The starting design is a 122-residue nanobody modelled against a bacterial cupin type-2 domain-containing protein. Every structure and binding outcome here comes from computation, not measurement.

Target sequence: MDHKHSTPTHQALDVAPFGARLSAAHSSVLFKAEDLEVIRVVLRHGQTLPPHRVPGSVSLQCLEGRLEVMIGQTVHELSAKQLIHLPANMPHAVRALEDSSAIATIVLCSA

Starting nanobody: QVQLQESGGGLVQAGGSLRLSCAASGTTISDLAMGWYRQAPGKEREFVATISGEDITWYADSVKGRFTISRDNAKNTVYLQMNSLKPEDTAVYYCAVYILPEDSSILFNTYWGQGTQVTVSS

Numbering runs sequentially along each chain, not by an antibody scheme. The binder's A33, T50, S52, Y98 and F108 gather around the target's P50–H52 loop, while framework residues Y37 and F47 meet target T48. In CDR2, E54 forms a salt bridge with target R53, and W58 lies across the target's strands near M70. In CDR3, S105 hydrogen-bonds to target E37, and I106 and L107 rest against target I39.

The first mutant combines T50R, D103P and L107A, and may well bind far less tightly than the start. It has no reliable pose, so the cause is unclear. Arginine could crowd target P51, proline could bend CDR3, and alanine gives up the leucine that covered target S27, S28 and I39.

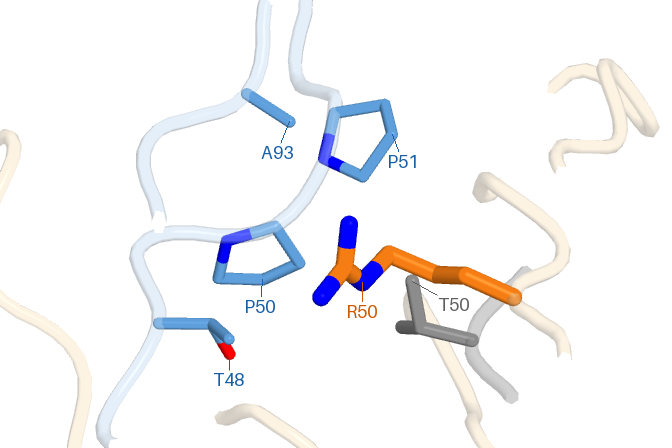
T50R beside target T48, P50, P51 and A93, with the old side chain gray, the new one orange and target residues blue. Throughout, dashed lines are the polar contacts of just the one model drawn; the text goes by what most predictions agree on, which may be fewer bonds.

The E54D mutant shows essentially unchanged predicted binding. The shorter aspartate stops packing against target R53 but keeps the salt bridge, suggesting that charge matters more than length.

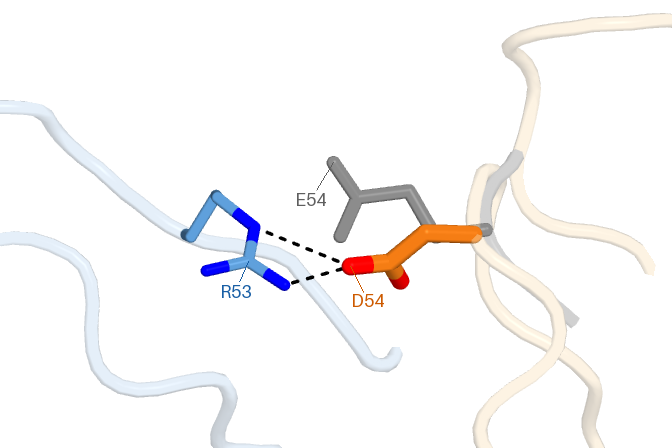
E54D next to target R53.

Under Y98W, the computed affinity stays about where it was. Either aromatic side chain leans on target P50, and the larger one finds no new partner.

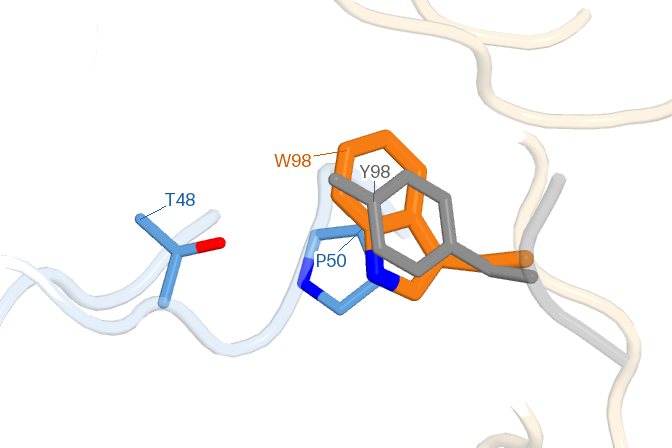
Y98W near target T48 and P50.

Carrying W58L, the nanobody is predicted to be a weaker binder. Tryptophan spans target E68, M70, A93, V94 and R95, whereas leucine reaches only M70. A broad ring probably covers this surface better than a branched chain.

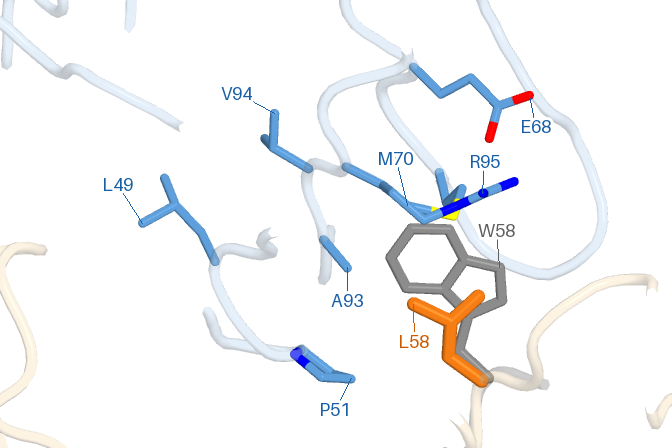
W58L facing target E68, M70 and A93–R95.

With I56S, modelled binding holds steady. Serine gives up the isoleucine's contact with target P91, which therefore looks dispensable, although binder W58 also shifts its contacts and might compensate.

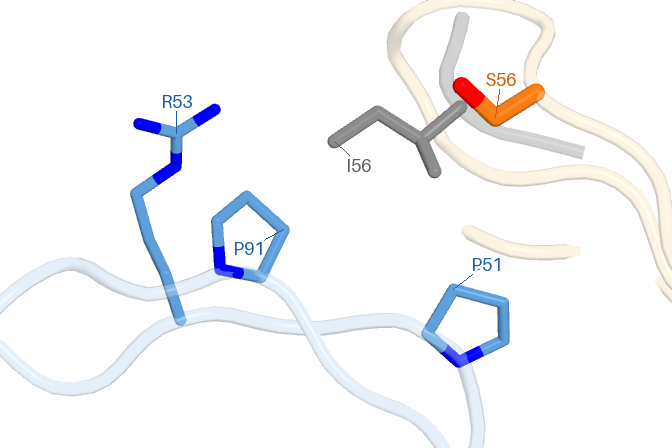
I56S with target P51, R53 and P91.

For the binder carrying W58Y, predicted association is favored over the start, and this mutant becomes the current lead. Tyrosine keeps target M70 and A93, trades the tryptophan's other packing for P51, and hydrogen-bonds to the M70 backbone. A ring tipped with a hydroxyl seems to suit a patch that offers both greasy side chains and polar groups.

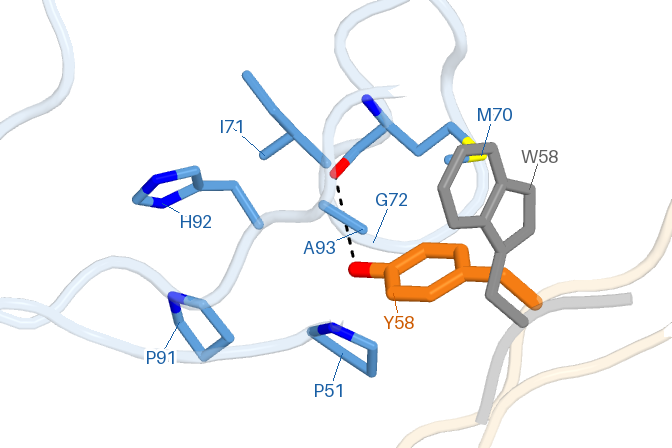
W58Y among target P51, M70, G72 and A93.

Taken together, S52A, Y98R and D103E are expected to bind far less tightly than the current lead. The original residues touch target P51, P50 and K32, respectively. The mutant cannot be placed with confidence, so contacts cannot say which replacement is costly.

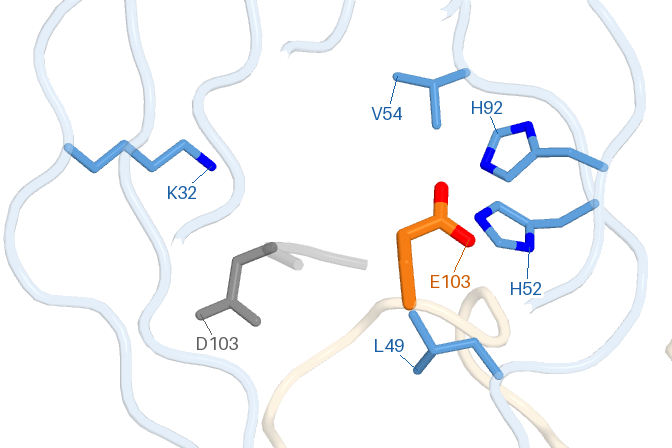
D103E laid onto the lead's pose, near target K32, H52 and H92.

The S105H mutant shows improved predicted binding, and the replacement joins W58Y in the lead. Histidine preserves the hydrogen bond to target E37 and adds packing against target P55, I106 and L108. Its ring plausibly fills space that serine leaves empty while doing the same polar job.

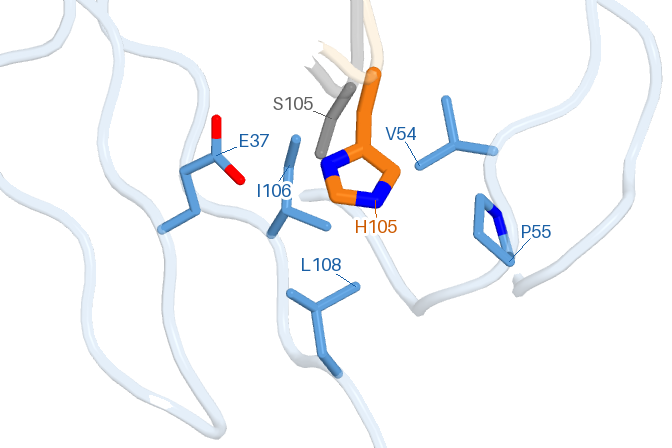
S105H with target E37, P55, I106 and L108.

Under E54D, P101R and I106W, computed affinity moves upward, and all three are carried forward. The binder's isoleucine touched only target I39. Tryptophan reaches into a pocket lined by target I39, V41, L49, H52, V54, V58, H92, A104 and I106, and hydrogen-bonds to H92. Binder D54 keeps its salt bridge, and R101 merely grazes target S27. Filling the largely hydrophobic pocket is a tempting explanation, but no mutant isolates it.

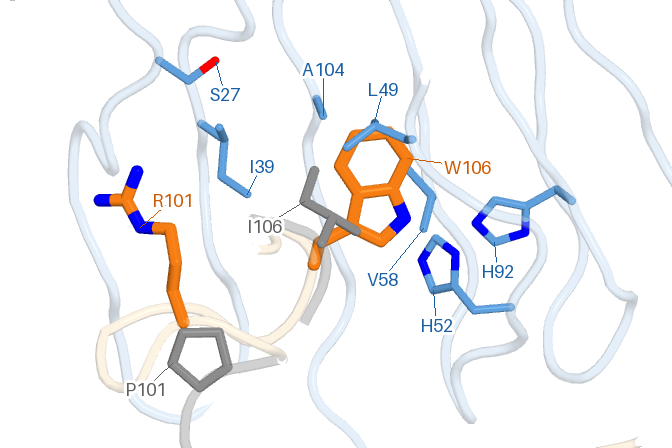
I106W and P101R with target S27, I39, L49, H52 and H92.

Carrying D103S, S104D and L107F, the nanobody is predicted to be a far weaker binder than the new lead. Position 103 loses its backbone hydrogen bond to target K32, and position 104 swaps a hydrogen bond to target E37 for a negative charge beside that glutamate. Repulsion may outweigh the phenylalanine's extra contact with target S28 and V29, though the effects cannot be separated.

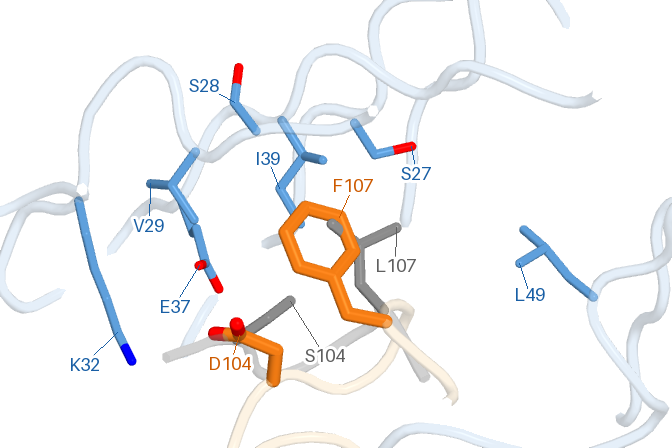
L107F and S104D near target S27–V29, K32, E37 and I39.

With D54V, modelled binding deteriorates. Valine cannot form the salt bridge to target R53 and finds no lasting contact in its place. Since glutamate and aspartate perform alike, the negative charge appears to be what counts.

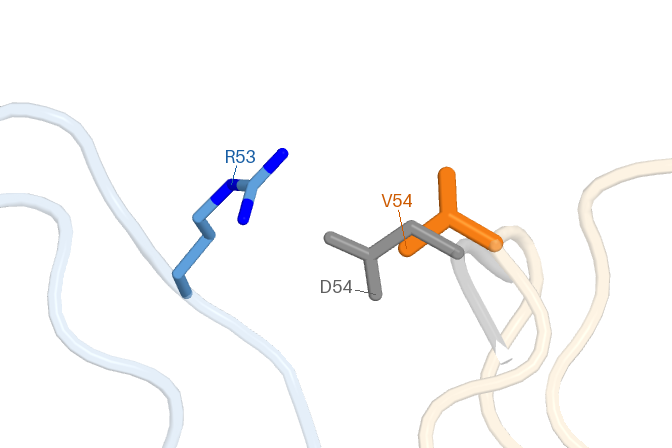
D54V beside target R53.

For the binder carrying I99R, predicted association is on par with the lead. Neither side chain engages the target consistently, which probably explains why so large a chemical change matters so little. The lead keeps I99.

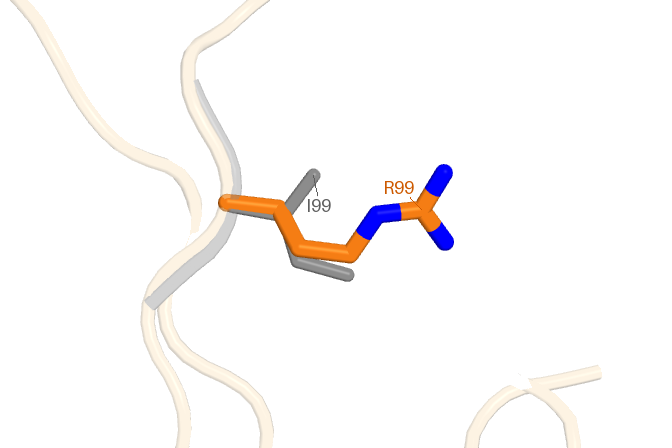
I99R, with no target residue close enough to draw.

Taken alone, Y58T is expected to loosen binding. In the current lead, the tyrosine hydrogen-bonds to target E68 and rests on M70, while threonine only brushes target P51 and M70. As with leucine, a smaller, nonaromatic side chain seems unable to span the patch.

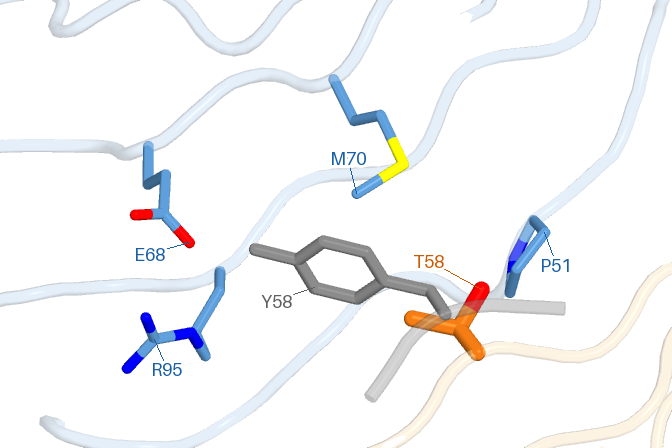
Y58T with target P51, E68, M70 and R95.

The mutant with Y58W, H105P and W106L shows greatly reduced predicted binding. Tryptophan at 58 drops the hydrogen bond to target E68. Proline, lacking both a backbone NH and a polar side chain, loses those to target E37. Leucine retains only target H52 and I106 in the pocket. Any of these losses could contribute.

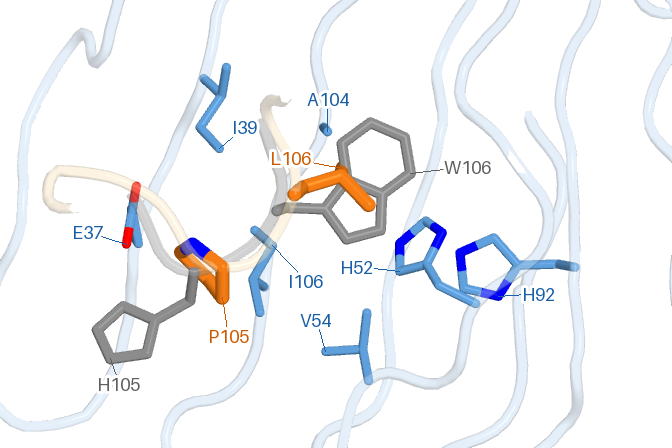
W106L and H105P among target E37, I39, H52, H92 and I106.

Under S104T, H105Y and W106Y, computed affinity hardly moves, and the lead stays as it is. Threonine keeps a hydrogen bond to target E37, as does the backbone of binder Y105. Binder Y106 meets the same pocket residues as tryptophan and also hydrogen-bonds to target H92. This stretch apparently tolerates replacements that preserve its chemistry.

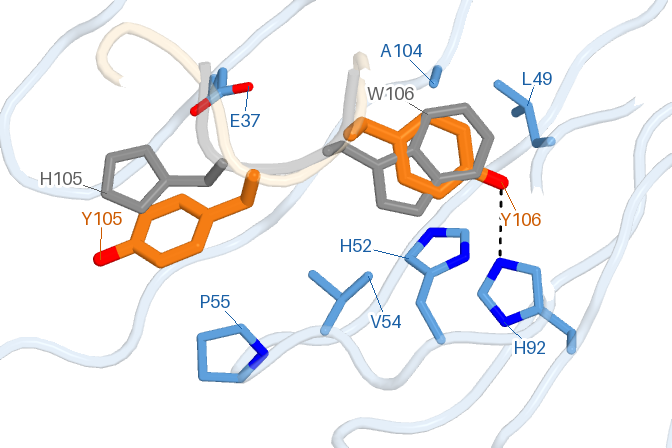
W106Y and H105Y with target E37, H52, P55 and H92.

With R101Y, predicted binding falls below the lead's. Both side chains only skim target S27, so direct contacts do not explain it. Binder H105 loses contact with target K32, and W106 with target V54, hinting at a shift in the loop.

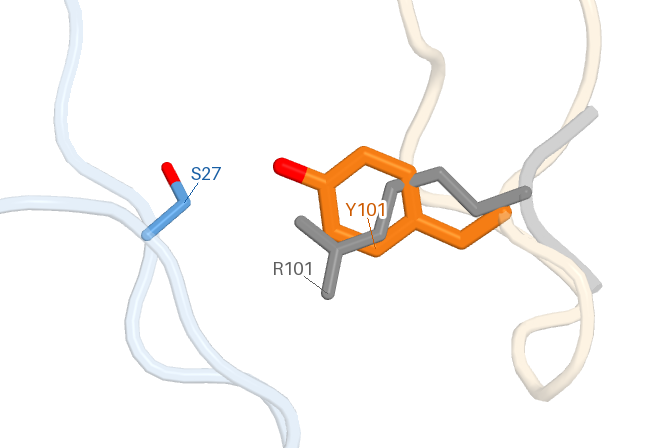
R101Y near target S27.

The best design overall carries E54D, W58Y, P101R, S105H and I106W. It is predicted to bind far better than the start, with moderate confidence in the modelled interface.

Final nanobody: QVQLQESGGGLVQAGGSLRLSCAASGTTISDLAMGWYRQAPGKEREFVATISGDDITYYADSVKGRFTISRDNAKNTVYLQMNSLKPEDTAVYYCAVYILREDSHWLFNTYWGQGTQVTVSS

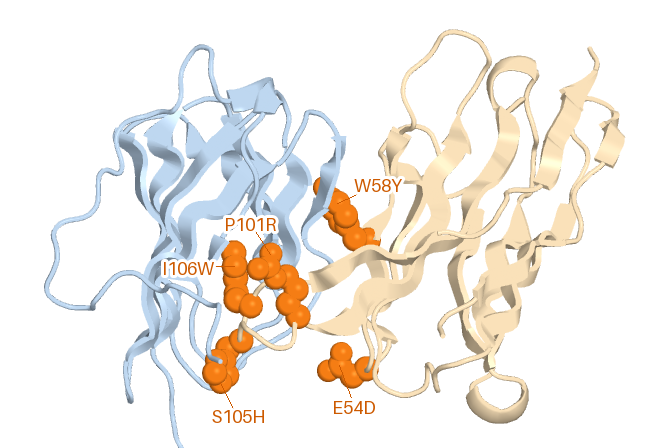
The final complex, with the target pale blue, the binder pale orange and side chains that differ from the start as orange spheres.

For this target, the predictions favor a large aromatic at binder position 106, tryptophan or tyrosine, that fills the pocket and hydrogen-bonds to target H92. Beside it, they favor a small hydroxyl side chain at 104 and a ring at 105, with both residues hydrogen-bonding to target E37. In CDR2, they prefer tyrosine at 58 against target M70 and an acid at 54 for target R53. Binder positions 56 and 99 look more forgiving.

The predictions argue against a smaller, nonaromatic residue at 58, losing the charge at 54, and tyrosine in place of arginine at 101. On the less direct evidence of combined replacements, they also discourage an acid at 104, proline at 105, leucine at 106, and arginine at 50 or 98, where the binder cradles target P50 and P51.